# Fitting a helical minibinder to lumazine synthase

The surface this binder covers on 6,7-dimethyl-8-ribityllumazine synthase from Bacteroidota is mostly helical, with loops at its edges, and mixes aromatic and aliphatic side chains with polar and charged ones. The 73-residue minibinder lays its first two helices across it. All structures and binding effects here are model predictions, so experiments could tell a different story.

Target sequence: MSTTDLSHYDPSQVPSGEKKKVTIIVSEWNSDITFALRDGAVKTLREFGVREDDIVVRYVPGSFELLYATAKTLQFGNCDAIIVLGSIIRGETPHFDYISESVMVNLGNLNTHTKQLSGSTYVPIINGVLTTNDKQQALDRAGGKLGNKGVEAAVTALKMLRF

Starting binder: SEEEYEEMFKEALRLITQFLNELMSGEITVTEEQLDRVFEPFFKAIGNFEAKDYGAQEIYYNALQALLDEIRQ

Modelled complex:
Amino acid sequence: MSTTDLSHYDPSQVPSGEKKKVTIIVSEWNSDITFALRDGAVKTLREFGVREDDIVVRYVPGSFELLYATAKTLQFGNCDAIIVLGSIIRGETPHFDYISESVMVNLGNLNTHTKQLSGSTYVPIINGVLTTNDKQQALDRAGGKLGNKGVEAAVTALKMLRF
Amino acid sequence: SEEEYEEMFKEALRLITQFLNELMSGEITVTEEQLDRVFEPFFKAIGNFEAKDYGAQEIYYNALQALLDEIRQ
Repeated sequence: MSTTDLSHYDPSQVPSGEKKKVTIIVSEWNSDITFALRDGAVKTLREFGVREDDIVVRYVPGSFELLYATAKTLQFGNCDAIIVLGSIIRGETPHFDYISESVMVNLGNLNTHTKQLSGSTYVPIINGVLTTNDKQQALDRAGGKLGNKGVEAAVTALKMLRF
Repeated sequence: SEEEYEEMFKEALRLITQFLNELMSGEITVTEEQLDRVFEPFFKAIGNFEAKDYGAQEIYYNALQALLDEIRQ
């Protein structure tokens, strides 16, 4: 990571989101964290011109459901970018940690192939899933002392969009 | 053994990963119904492993394999 504040960016280098549709997929697992990420992402998208009606927020219960919702949105949805938000805290169970690593790999794989989905349209997938060693580390990155990963994700989404 | 069921869980993850890669690369195409059908046994295999219902896990894991084979024809 090249910065210590996830919410720090140069506004002059963020493209306008005017006329762009963004889907945000939010895991309800650890919702006190993920809803803060959502709020940061939504606020940032609106600040850069994405209309409220063009931001679609979808909720899923947990980490595997993020994969399903992402794949379905890519294949059958109508948006210009997808932001995926979640929070996975190491040590909840060994199986949760293993699941979480697999979710991160699958989201990365989906993103490397997005050009094939709509028959020619590139739809970037922005991975805003936090993986931390404890809850405080997640809170620090969900609007706490290290900024908001949701804000960073929204800025990244705007930069990845094309005309 | 429990180790065998954990390996089955990992294999379910690998199968869904491969399916997603093939879908995104265009090697396969699916309808919305087919996509939903793939994820149902996957979620049930995962959920039954987490609940330690290994008999049910195996049933849904086998169903996932068969469905993926069918889609790849």

Each candidate is made from the running best and compared with it. Its mutations carry forward only if it becomes the new running best.

## The contact faces of helices 1 and 2

The first candidate is L23->A + E32->R. Binder L23 rests against target Q75, while E32 lies against target K72 and F76 and forms a salt bridge with the lysine. Per the model, the pair probably impairs recognition of the target severely. No reliable bound arrangement emerges. Putting arginine beside a lysine is a plausible cause, though the loss of leucine packing could also matter.

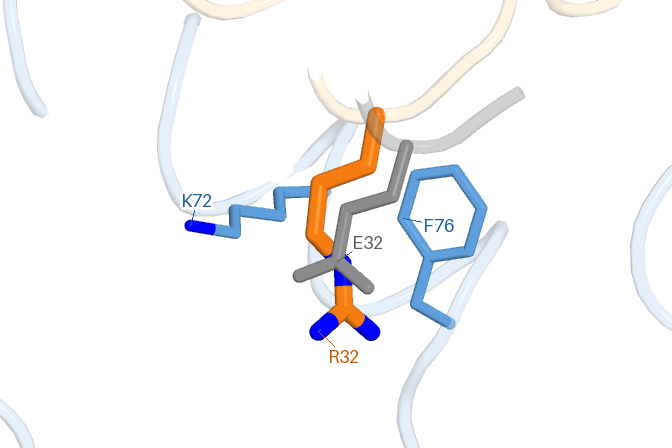
Binder E32->R beside target K72 and F76, with the old side chain gray, the new one orange and target residues blue. These views use one predicted model apiece and draw its polar contacts as dashes; the discussion ignores those that don't recur across predictions.

In L13->A + T17->H, the original leucine touches target F64 and S102, and the threonine hydrogen-bonds to target N106. This change in the binder is expected to lower affinity sharply. The binder cannot be placed with confidence, so I can only suggest that alanine leaves a gap or that histidine fits poorly against N106.

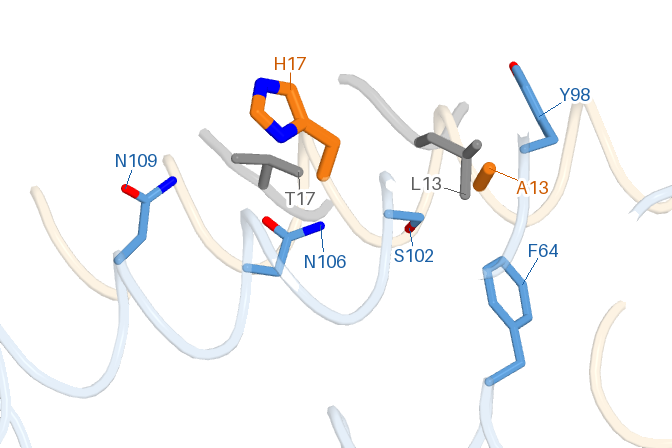
Binder L13->A + T17->H with target F64, Y98, S102, N106 and N109.

K10->Y + F39->I alters the partners of two target tyrosines: K10 lies along Y98, and F39 against Y68. The combination seems to diminish predicted affinity. The modelled complex is too uncertain to read, but a β-branched isoleucine may be a poor substitute for a ring beside Y68.

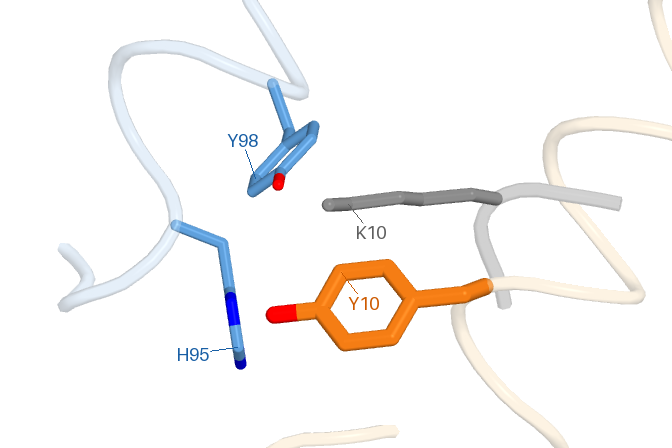
Binder K10->Y near target H95 and Y98.

Next is M24->L + D36->F. M24 reaches target L110, H113 and L117, while D36 hydrogen-bonds to target Y68 and pairs with K72. Per the model, recognition probably stays intact, and the starting design remains the running best. L24 keeps L110 and H113, and F36 leans on Y68. Binder E6 and L35 gain contacts with target Y98 and Y68 respectively, while I46 leaves target F64. The new contacts may offset the aspartate's lost polar bonds.

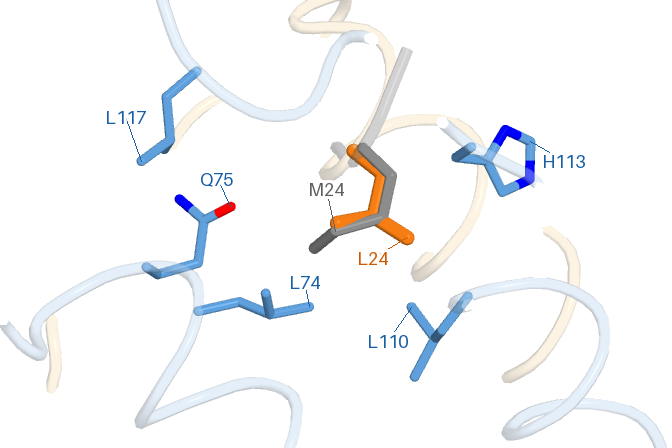
Binder M24->L among target L74, Q75, L110, H113 and L117.

L13->V + F42->A shortens two side chains that touch target F64, with L13 also reaching S102. It is expected to leave affinity about the same and is not kept. V13 retains F64 alone, and A42 has no stable partner. Binder I16 now meets F64, perhaps compensating, and M24 picks up target N109.

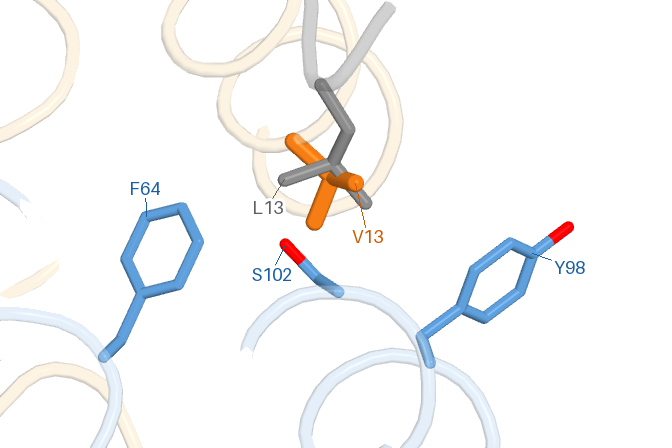
Binder L13->V beside target F64, Y98 and S102.

## The end of helix 1 and positions beyond it

M24->A, on its own, trims the methionine that sits against target L110, H113 and L117. It seems to enhance predicted affinity greatly and becomes the running best. Alanine still touches H113 and L117, and no new contact appears. My inference is that space is tight here, and a methyl group lets the helix settle more comfortably than methionine or leucine does.

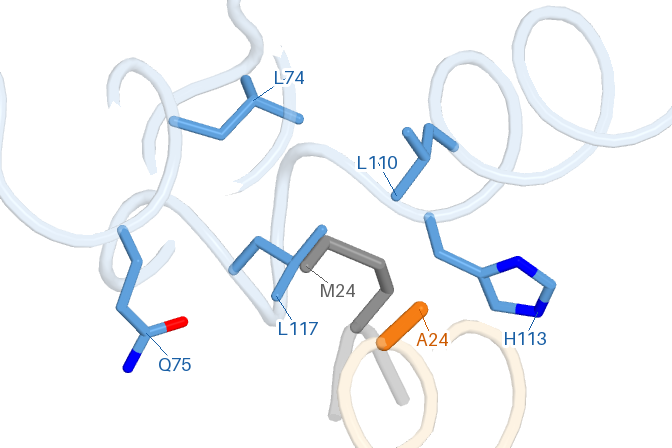
Binder M24->A among target L74, Q75, L110, H113 and L117.

A24->Y + F43->W replaces that alanine, next to target H113 and L117, and the phenylalanine spanning target F64, E65 and Y68. Per the model, this probably impairs recognition badly. There is no trustworthy bound structure to inspect. Both side chains grow, so crowding at either site could be responsible.

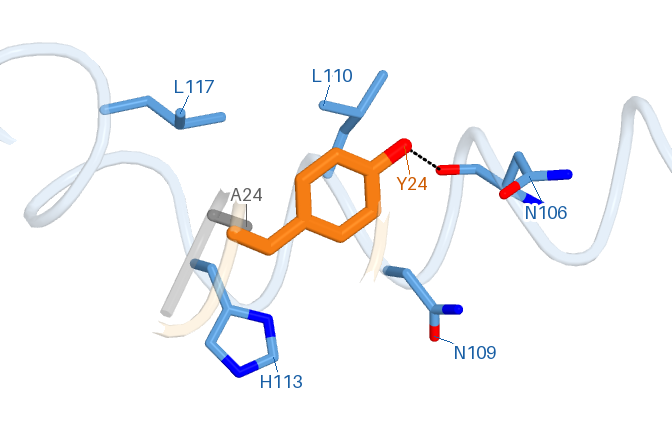
Binder A24->Y with target N106, N109, L110, H113 and L117.

E22->A + P41->L changes a residue in each of the first two helices, neither in lasting contact with the target. The pair is expected to raise affinity, and both mutations join the running best. The new residues make no lasting contact either, so the interface does not explain the gain. Alanine favors helices and proline disrupts their backbone hydrogen bonds, which makes a steadier fold one possibility.

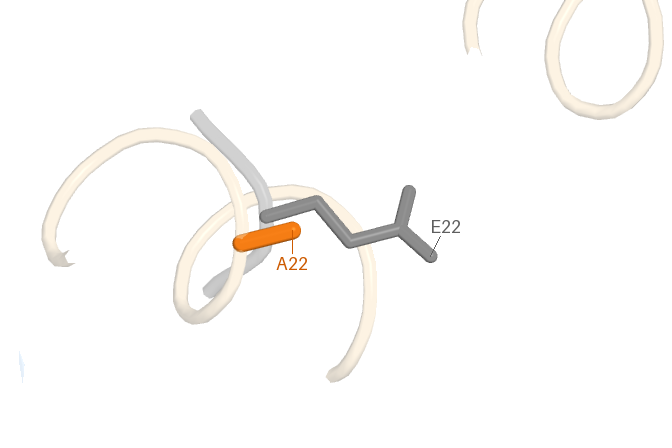
Binder E22->A, with no target residue near enough to be drawn.

## Around target N106, K72 and Y98

In E6->L + L20->H, the glutamate only grazes target Y98, while L20 now sits against target N106. The change seems to diminish predicted affinity steeply. L6 brushes target H95 and Y98, and H20 hydrogen-bonds to N106 and touches L110, while binder T17 loses its packing against N106. Burying a polar ring beside a target leucine may cost more than the new hydrogen bond repays, although H20 is not tested alone.

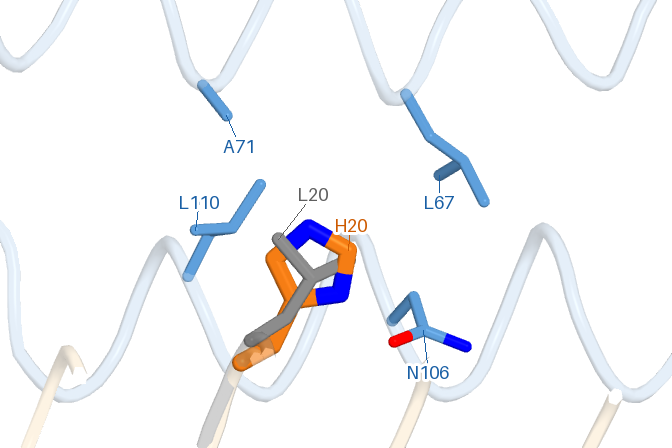
Binder L20->H among target L67, A71, N106 and L110.

T17->S + L35->F involves the threonine bonded to target N106 and the leucine lying against target K72 and F76. Per the model, it probably impairs recognition. Serine keeps the hydrogen bond but loses the packing. F35 adds target Y68 and A71, yet binder D36 stops packing against Y68 and F39 leaves target L67, which L20 picks up. The larger ring may be displacing its neighbors, and threonine's methyl may be missed.

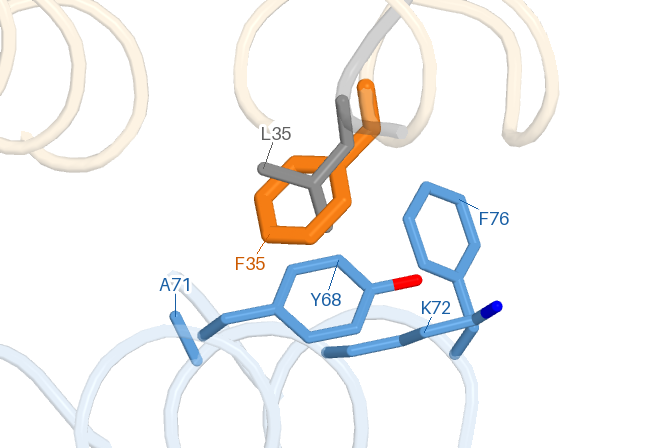
Binder L35->F beside target Y68, A71, K72 and F76.

With S25->Y + E32->Y, tyrosines replace a serine that has no regular target partner and the glutamate that meets target K72 and F76. This is expected to lower affinity substantially. Y25 skims target T112 and T114, while Y32 keeps both neighbors but cannot form the salt bridge. Both candidates that remove E32 fare very poorly, suggesting that its charge matters, though each carries a second mutation.

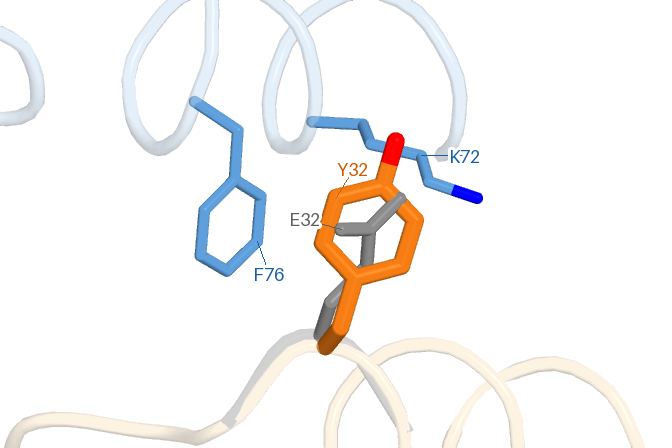
Binder E32->Y next to target K72 and F76.

K10->R swaps a lysine that, in the running best, both lies against target Y98 and hydrogen-bonds to it. It seems to leave predicted affinity intact and is not carried forward. Arginine keeps the packing without the hydrogen bond, so that bond probably contributes little.

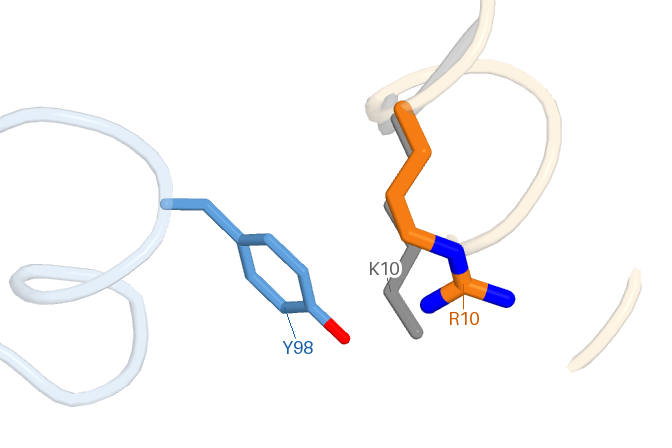
Binder K10->R alongside target Y98.

## Between target Q75 and L117

L23->M changes a leucine whose partner in the running best is target L117. Per the model, recognition is probably unaffected, so leucine stays. Methionine touches the same residue, and one aliphatic chain apparently serves about as well as the other.

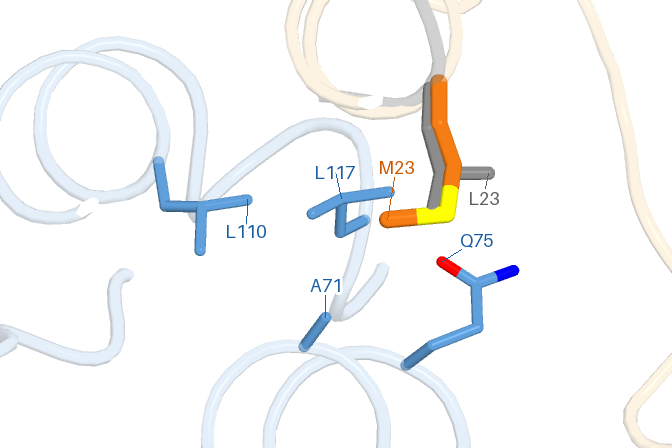
Binder L23->M with target A71, Q75, L110 and L117.

L23->F + Y61->F replaces the same leucine at target L117, along with a helix 3 tyrosine that has no consistent target contact. The pair is expected to raise affinity and becomes the running best. F23 spans target A71, Q75, L110 and L117, while F61 gains no partner. Nearby, binder L20 meets target L67, N21 meets target N109, and A24 forms a backbone-to-backbone hydrogen bond with target T114. The ring plausibly fills a hollow between target helices, but a contribution from F61 cannot be excluded.

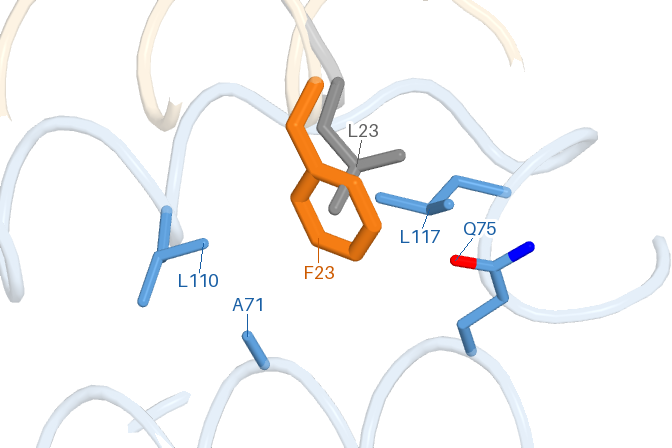
Binder L23->F with target A71, Q75, L110 and L117.

In A24->M + L35->F, the alanine touches target L110 and H113 and bonds to the T114 backbone, while the leucine covers target A71, K72 and F76. Together the mutations seem to diminish predicted affinity greatly. M24 extends to target N109 and L117, and F35 to Y68, but binder F23 loses A71 and L110, and N21 loses N109. The added bulk may push helix 1 out of position, consistent with the earlier benefit of trimming residue 24.

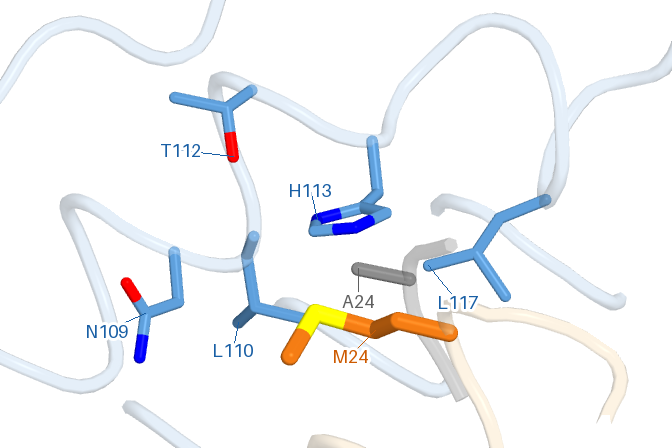
Binder A24->M among target N109, L110, T112, H113 and L117.

## Along the target helix from F64 to F76

V30->L + F43->W alters a loop valine whose backbone hydrogen-bonds to target Q75, and the ring lying over target F64, E65 and Y68. Per the model, it probably impairs recognition severely. L30 preserves the backbone bond, W43 keeps F64 and E65 but loses Y68, and binder L20 slips off target L67. Tryptophan at 43 features in two large setbacks, so it may be too bulky, although neither isolates it.

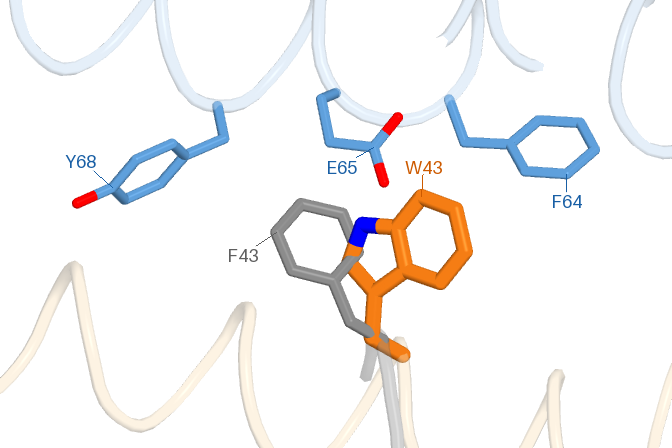
Binder F43->W beside target F64, E65 and Y68.

N21->T + L35->W replaces the asparagine against target N109 and the leucine against target A71, K72 and F76. It is expected to lower affinity. T21 hydrogen-bonds to N109, and W35 keeps the leucine's partners while bonding to target Q75. However, binder A24, F43 and I46 lose target L110, Y68 and F64 respectively. As with phenylalanine, a large residue at 35 may gain local contacts at the expense of the wider fit.

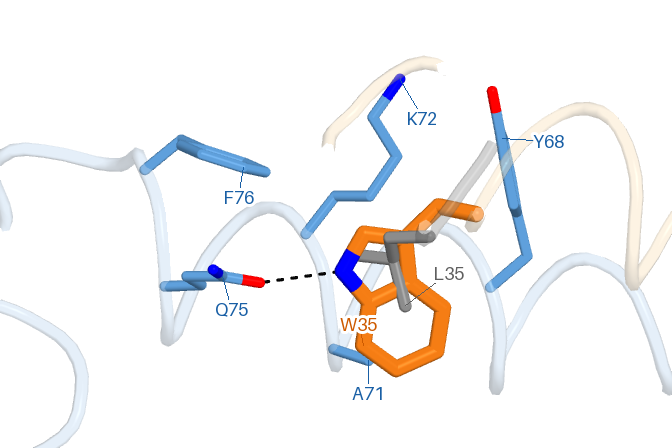
Binder L35->W with target Y68, A71, K72, Q75 and F76.

In I16->L + F43->L, the isoleucine lightly brushes target S102 and N106, and the phenylalanine covers target F64, E65 and Y68. The pair seems to leave predicted affinity intact, and the running best stands. L16 grazes target F64, L67 and N106, while L43 keeps only E65. Binder T17 and L35 also lose packing against target N106 and F76 respectively. The contacts do not explain this tolerance, but it suggests that tryptophan's trouble at 43 is more about size than about losing Y68.

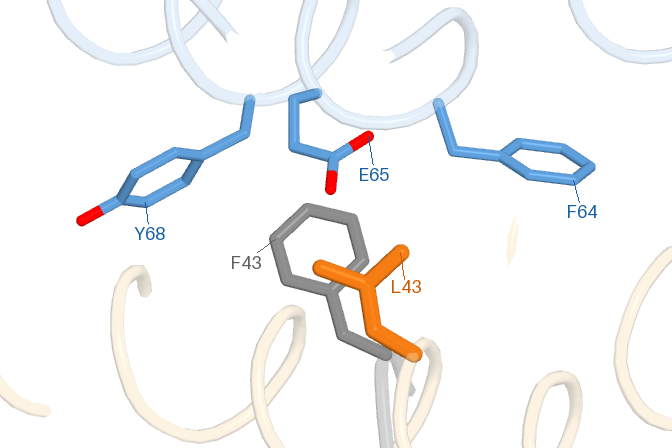
Binder F43->L beside target F64, E65 and Y68.

## The interface as a whole

The best design overall carries E22->A + L23->F + M24->A + P41->L + Y61->F. It is predicted to bind far better than the starting design, and its interface is modelled with confidence.

Final binder: SEEEYEEMFKEALRLITQFLNAFASGEITVTEEQLDRVFELFFKAIGNFEAKDYGAQEIYFNALQALLDEIRQ

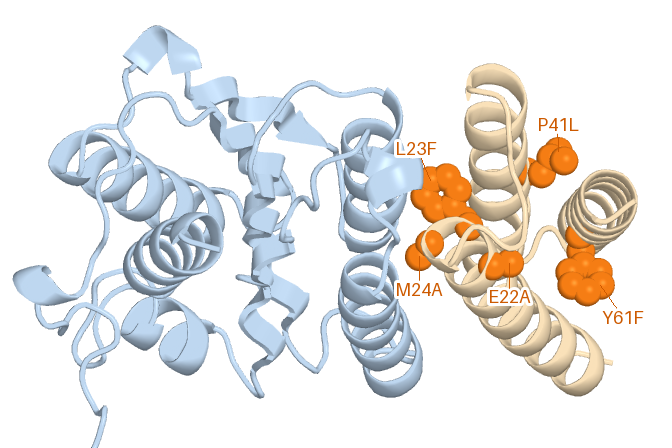
The whole final complex, with the target pale blue, the binder pale orange and side chains that differ from the start as orange spheres.

On binder helix 1, the predictions favor a very small residue at 24, close to target L110, H113 and the T114 backbone. That is the only gain traced to a single mutation. Paired changes point to phenylalanine at 23 between target A71 and L117, with leucine at 20 and threonine at 17 beside target N106. Either lysine or arginine suits position 10 against target Y98.

On helix 2, they favor an acidic residue at 32 facing target K72, a leucine-sized side chain at 35, and phenylalanine at 39 against target L67 and Y68. Binder positions 13, 42, 43 and 46 give target F64 a hydrophobic cover that tolerates some trimming, and helix-friendly residues away from the interface may help.

The changes to avoid, by these predictions, are added bulk at 24, aromatic rings at 35, tryptophan at 43, a polar ring at 17 or 20, and loss of the negative charge at 32.